Client: The target is a prephenate dehydratase domain-containing protein from Endozoicomonas atrinae: MSPYANLKVAHGVKLYGDGNNLELNFCGSPLNTFYQAEQNEAEAFVALRNDLVKGNLIDATVQACKVFQIRKVSAVVRLPITMCLLRTAEATAENIPLRKISSHPAALAQITGWKDKKNLIEIEDPAGTSEAARKLATNLLSNDTGAIGSAFLATLYPDLVIAEEQIQDSKDNTTLFGQLTVSRRESPVSDADARRELEATIEIAEHHLGGAFSCFI

The starting design is a 93-residue minibinder: GKIFLSGSEGMVNRVKLSDSDNDDDIDDTPVKLSEENMESLNAFLQILIYKVLLSGSKKREKKLRRFQARFMPKEEIDKMWDDVERVVERELQ

This is the structural model for those sequences.
């Protein structure tokens, strides 16, 4: 399955006007993204679910949904979650045996088939895949270590190279993103209500893609 | 229109997708994004490519590819367009 093949867009819906200039603003959290989108009468683009996270909903987006209500979903996109083995260029050039791997615990849990019988020492990094890669690239991890994460980390850290690609257990795991119109609630709702509403919104959006589901919210 | 993406704060990036022949103040400077921002951008680019393919506009395609070149190598751009084109073709059957 191609990482870019899971796009669903409502047919007949024009997501952007003809010839309009687009301005892309990265806002940190989903909460600030929703705030900026509403303030500018614009749409927000945020992650909604991640198949690797317990409960699957993106917690930061849930927190934003306590304060903002989703009024419309214009599109949803699935992005496959992929894992690569990253090594220092030095380790690759010198054929240093792989002894250790480092990454976020959730990423390490998704490469069980690949790591089987390799007898690797696992160094968990709760700060994430990018932090493990940074430590490797800056020699805070020994060069018999590989970092586990996306291929983009080799672009972010030029001292790292991709030693193996597509080592994740399942190619069906995805992050789901949504293009949303939001408005601030009169009063925040509970965590449980926000989760319930977000889950229902996702279900409706995925079920009704190809129709006029945007009028539903 | 404006789109606000989650991810590390910073970088306001403008892309013009008009059918105009004028190359206004187009900035080709390569942009380095965090992994989180690149993931969000990669997902959002699929929506943009989908819209451009439905429009049939070669001028918009050229402009969007030029914008993508600030963030990713040509091989990745070509693959993304091919993949979204296959999605569009399946949906038009």

Where do they meet?

Consultant: Two binder strands pair with the target's strand around Leu22 to Phe26, and the first also pairs with target Glu43 and Phe45. The binder's first helix covers a largely hydrophobic surface including target Phe45, Phe152 and Phe177. All structures and binding effects here are computed, and only experiments could confirm them.

Client: I'll name binder substitutions and the target residues they touch, comparing each variant with the baseline, the best design so far. Round one is F44P, in the first helix, where Phe44 packs against Tyr16, Leu24 and Phe45.

Consultant: It is predicted to bind far worse, and no reliable pose emerges. Proline removes a large aromatic contact and lacks the backbone NH a helix needs, so both packing and fold probably suffer.

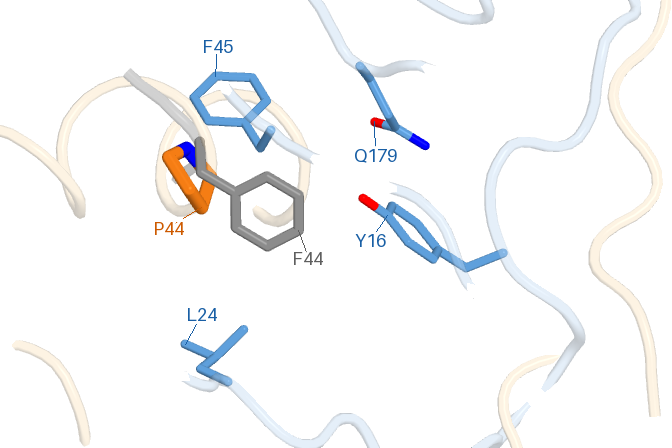
F44P overlaid on the earlier pose near Tyr16, Leu24 and Phe45, with the old side chain gray, the new one orange and target residues blue. These views use one predicted model apiece and draw its polar contacts as dashes; the discussion ignores those that don't recur across predictions.

Client: What about S40I? Ser40, in the same helix, only grazes Phe45 and Phe177.

Consultant: That ranks higher and becomes the baseline. Isoleucine packs against both rings, probably filling a hydrophobic space that the small, polar serine leaves open.

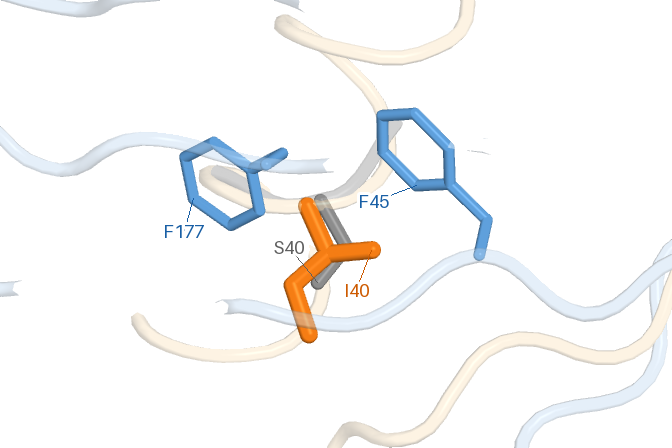
S40I beside target Phe45 and Phe177.

Client: Next is N13L, in the second strand. Asn13 makes a backbone hydrogen bond with Phe26.

Consultant: This is expected to enhance affinity, so it carries forward. Leu13 bonds to the backbone of Leu24 and packs on Phe26, while binder Met11 now pairs with Phe26. A nonpolar side chain likely suits that ring better than an amide.

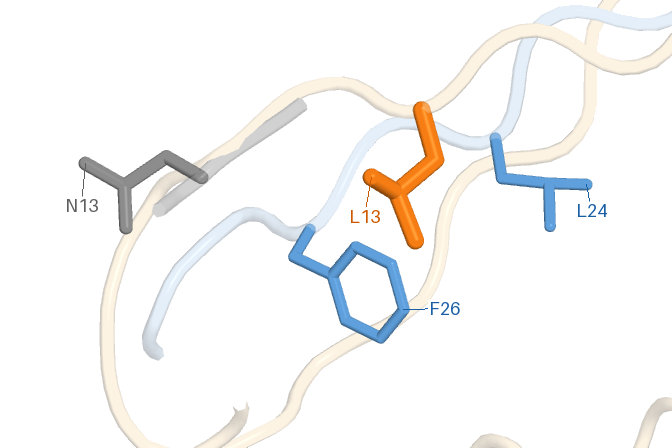
N13L with target Leu24 and Phe26, the old binder overlaid on the new pose.

Client: And M11K? Met11 has that backbone bond and also rests on Phe26.

Consultant: The ranking is essentially unchanged, and the baseline stays. Lysine keeps both contacts, presumably because its long hydrocarbon stem can stand in for methionine.

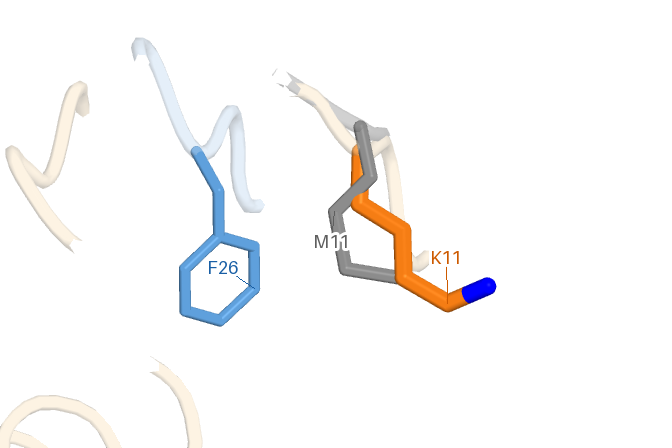
M11K beside target Phe26.

Client: Round five is I3P, in the first strand. Ile3 packs on Leu22, Leu24, Glu43 and Gln179, with backbone bonds to Glu23 and Asn25.

Consultant: The variant is a poorer predicted binder. The pose shifts, Pro3 finds no stable contact, and binder Gly1 loses its backbone bonds too. Proline cannot donate a backbone hydrogen bond, which probably unzips the pairing.

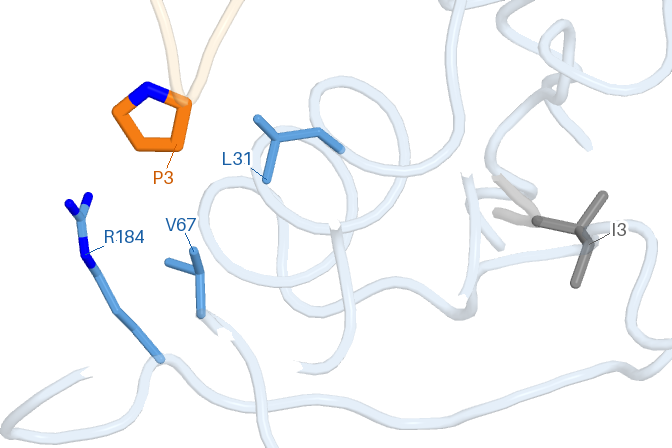
I3P with target Leu31, Val67 and Arg184, the old binder overlaid on the new pose.

Client: Suppose I3L comes with G7A, K79W and D83I. Loop residue Gly7 brushes Gly28 and Ser29. In the third helix, Lys79 and Asp83 touch Tyr4, and Asp83 hydrogen-bonds to Ser2.

Consultant: Together they rank lower. Leu3 keeps the strand pairing, Ala7 bonds to Gly28's backbone, and Trp79 and Ile83 pack on target Pro3. Losing the bonds to target Ser2 and Thr33 may contribute, but no single substitution can be blamed.

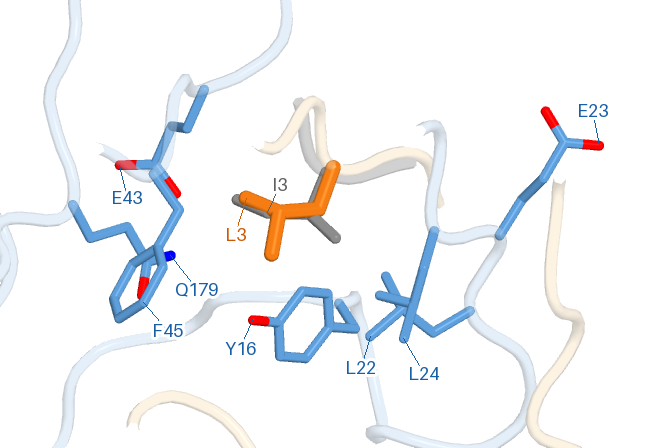
I3L near target Leu22, Leu24, Glu43 and Phe45.

Client: How about N42F? Asn42, in the first helix, has no lasting target contact.

Consultant: Predicted binding stays about level, so it isn't kept. Phe42 reaches target Phe152, but that aromatic contact brings no clear gain by itself.

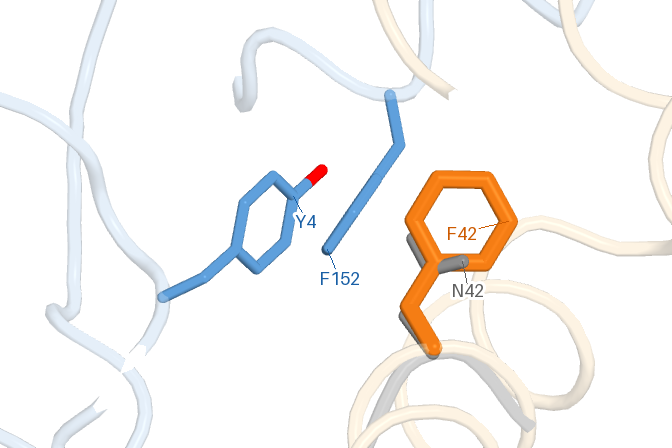
N42F with target Tyr4 and Phe152.

Client: Round eight combines I3V with E35L, I40W and F44H in the first helix. Glu35 hydrogen-bonds to Ser150 and touches Phe152 and Leu153. Ile40 and Phe44 both pack on Phe45 and nearby hydrophobic residues.

Consultant: The set is expected to reduce affinity. Val3 stays paired, Leu35 packs on Phe152 and Leu153, and Trp40 reaches Ala47. His44 hydrogen-bonds to Tyr16 and Gln179 but gives up Leu22 and Leu24. Polarity there or bulk at position 40 could be costly, though neither is isolated.

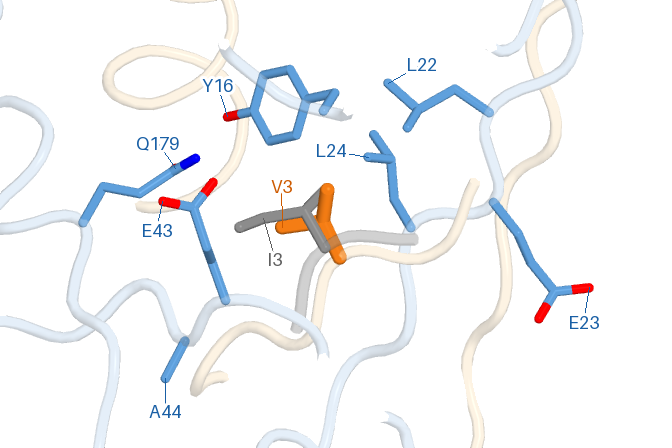
I3V near target Tyr16, Glu23 and Leu24.

Client: Now G10L, D19L, E35Q and N37G. Gly10, in the second strand, skims Phe26 and Gly28, and loop residue Asp19 skims Asn20. Glu35 bonds to Ser150, and Asn37, in the first helix, packs on Phe26.

Consultant: This combination ranks far lower. Leu10 has no persistent contact, Leu19 bonds to Asn20's backbone, and Gln35 bonds to Thr129 and Ser130 but leaves Phe152. Gly37 hardly reaches Phe26, and binder Met11 loses its backbone bond there. Weaker coverage of Phe26 and a helix loosened by glycine are plausible causes, but the effects can't be separated.

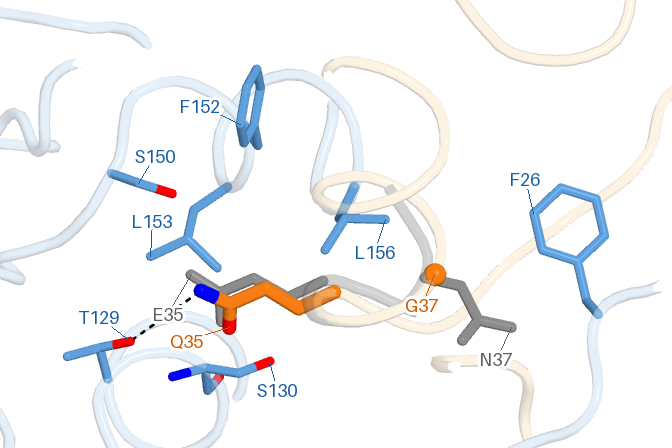
E35Q and N37G near target Phe26, Thr129, Ser130 and Phe152.

Client: What if M11K, E35L and N42F join Q46N? Met11 sits on Phe26, Glu35 touches Ser150, Phe152 and Leu153, and Asn42 is free. Gln46, also in the first helix, packs on Tyr4 and bonds to Ala5's backbone.

Consultant: The result is a better predicted binder, and all four enter the baseline. Lys11 holds Phe26, Leu35 packs on Ser130, Phe152, Leu153 and Leu156, Phe42 on Leu79 and Phe152, and Asn46 on Leu7 and Val77. Fuller hydrophobic coverage around Phe152 may explain it. Still, M11K and N42F are neutral alone, and E35L also appears in a lower-ranking set, so none earns individual credit.

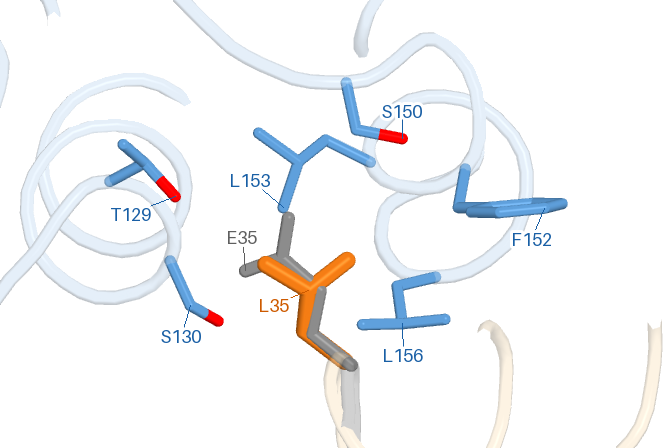
E35L among target Ser130, Phe152, Leu153 and Leu156.

Client: Round eleven is S6I, in the loop after the first strand. Ser6 touches Pro30 and bonds to Phe45's backbone.

Consultant: It is predicted to bind worse. Ile6 adds contacts with Gly28, Ser29 and Val46, yet binder Ile3 loses a bond to Asn25 and binder Leu5 leaves Leu24. The branched side chain may nudge the strand out of place.

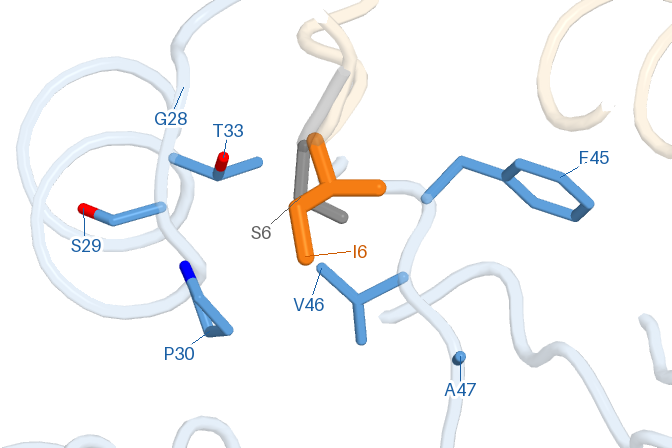
S6I near target Gly28, Ser29, Pro30 and Val46.

Client: And K51N, in the first helix? Lys51 lies along the loop from Val13 to Tyr16, hydrogen-bonding to Tyr16 and Lys14's backbone.

Consultant: It ranks about the same and is left out. Asn51 retains only packing on Tyr16, suggesting that lysine's hydrogen bonds add little overall.

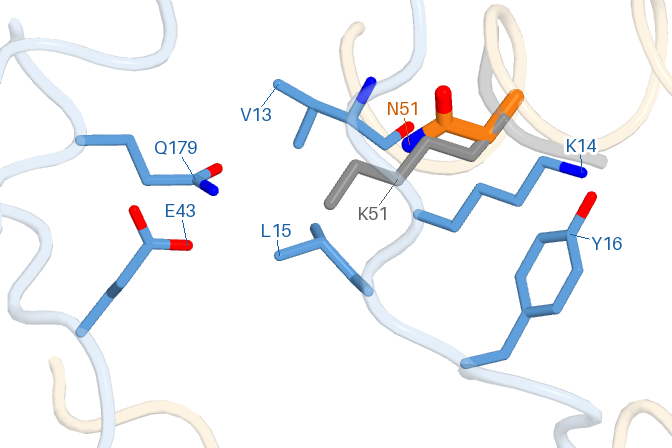
K51N beside target Val13, Lys14, Leu15 and Tyr16.

Client: What does K51T do to those same lysine contacts?

Consultant: Expected affinity again hardly moves, so Lys51 stays. Thr51 touches just Leu15. Two shorter replacements now suggest a tolerant position.

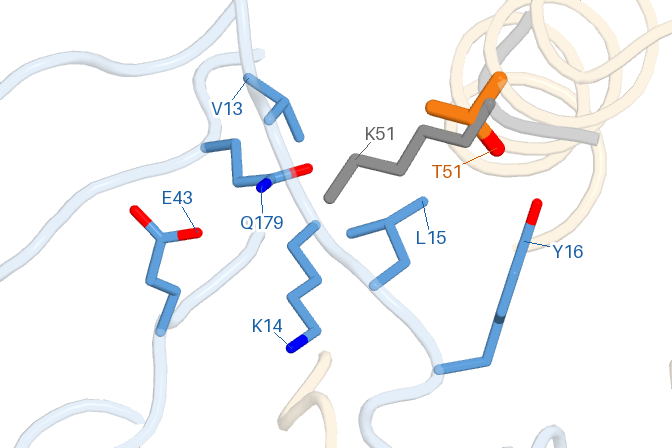
K51T beside target Val13, Lys14, Leu15 and Tyr16.

Client: Then G7R? In this baseline, Gly7 makes a backbone bond with Gly28.

Consultant: That ranks lower. Arg7 only brushes His11 and Gly28, and binder Ile3 loses its packing on Leu22, Leu24 and Glu43. The loop may need glycine's small size or flexibility to seat the strand.

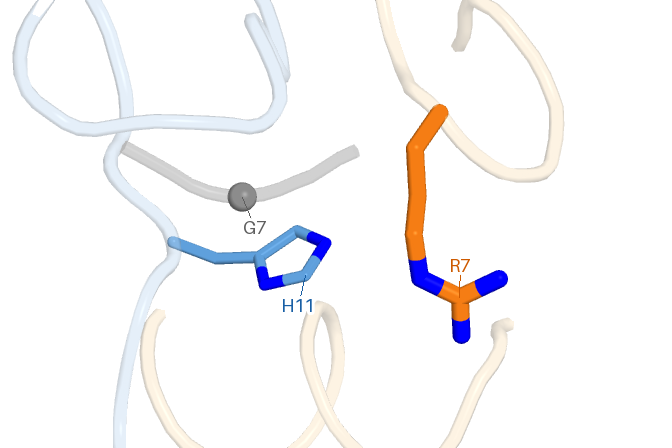
G7R with target His11, the old binder overlaid on the new pose.

Client: Round fifteen is S18N, in the loop after the second strand. Ser18 packs on Asn20 and bonds to its backbone.

Consultant: There is no clear change in predicted binding, and the baseline holds. Asn18 makes only glancing contact with Gly19, Asn20 and Asn21, so the lost bond seems dispensable.

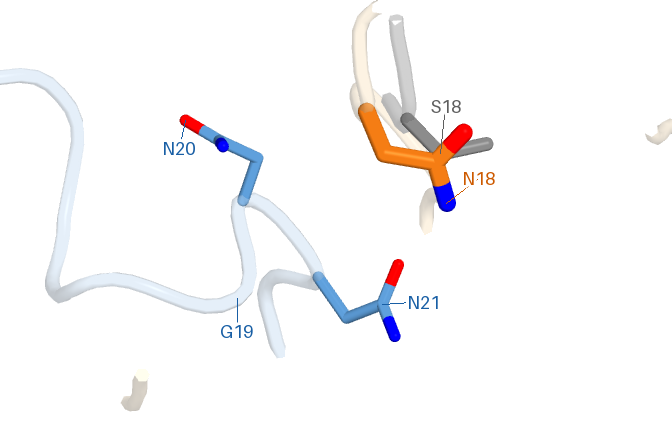
S18N near target Gly19, Asn20 and Asn21.

Client: What about V15Y? Val15, in the second strand, pairs with Leu22 and packs against it.

Consultant: This is expected to reduce affinity. Tyr15 keeps both interactions, so its own contacts don't explain the drop. Binder Ile3 loses Leu22 and binder Phe44 loses Tyr16, perhaps because the larger ring crowds them.

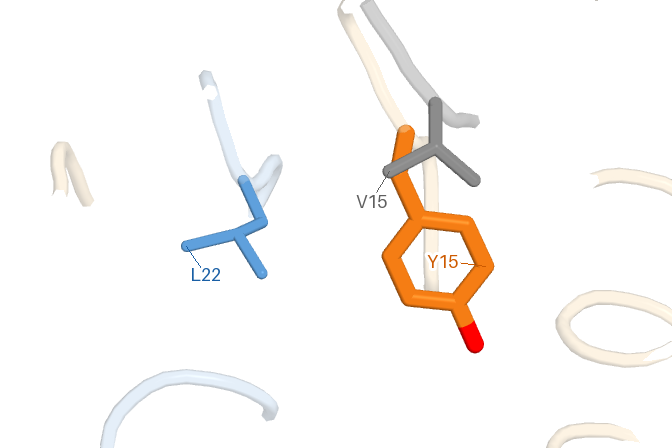
V15Y beside target Leu22.

Client: And S18F, replacing the serine that touches Asn20?

Consultant: It ranks roughly level and isn't adopted. Phe18 packs on Asn20 and Asn21 without the backbone bond. This polar edge apparently has little preference among the side chains tried.

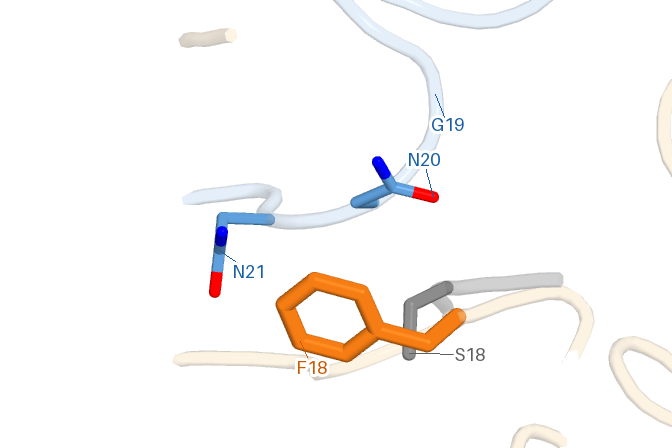
S18F near target Gly19, Asn20 and Asn21.

Client: Which design comes out best overall?

Consultant: The one from round ten, carrying M11K, N13L, E35L, S40I, N42F and Q46N. It is predicted to bind far better than the start, with a confidently modelled interface.

Its sequence is: GKIFLSGSEGKVLRVKLSDSDNDDDIDDTPVKLSLENMEILFAFLNILIYKVLLSGSKKREKKLRRFQARFMPKEEIDKMWDDVERVVERELQ

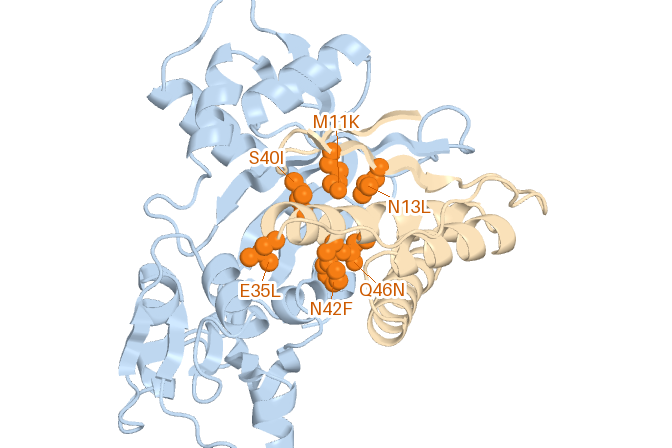
The final complex, with the target pale blue, the binder pale orange and side chains that differ from the start as orange spheres.

Client: So what does this target want from a binder?

Consultant: The predictions favor intact strand pairing backed by well-fitted hydrophobic side chains. Binder Ile3, Phe4 and Leu5 pair with the target's strands, while positions 11, 13 and 15 run along target Phe26, Leu24 and Leu22. The clearest gains come from medium aliphatic residues against aromatic rings: binder Leu13 on target Phe26, and binder Ile40 on target Phe45 and Phe177. Binder Phe44 is best left aromatic and nonpolar. Binder Leu35 and Phe42 around target Phe152 are supported only as part of a combination with Lys11 and Asn46.

On the binder, the predictions argue against proline at 3 or 44, and favor keeping Ser6, Gly7 and Val15 over the larger residues tried. Positions 11, 18 and 51 look more forgiving. Extra contacts are no guarantee of better predicted binding, especially when they disturb the paired strands.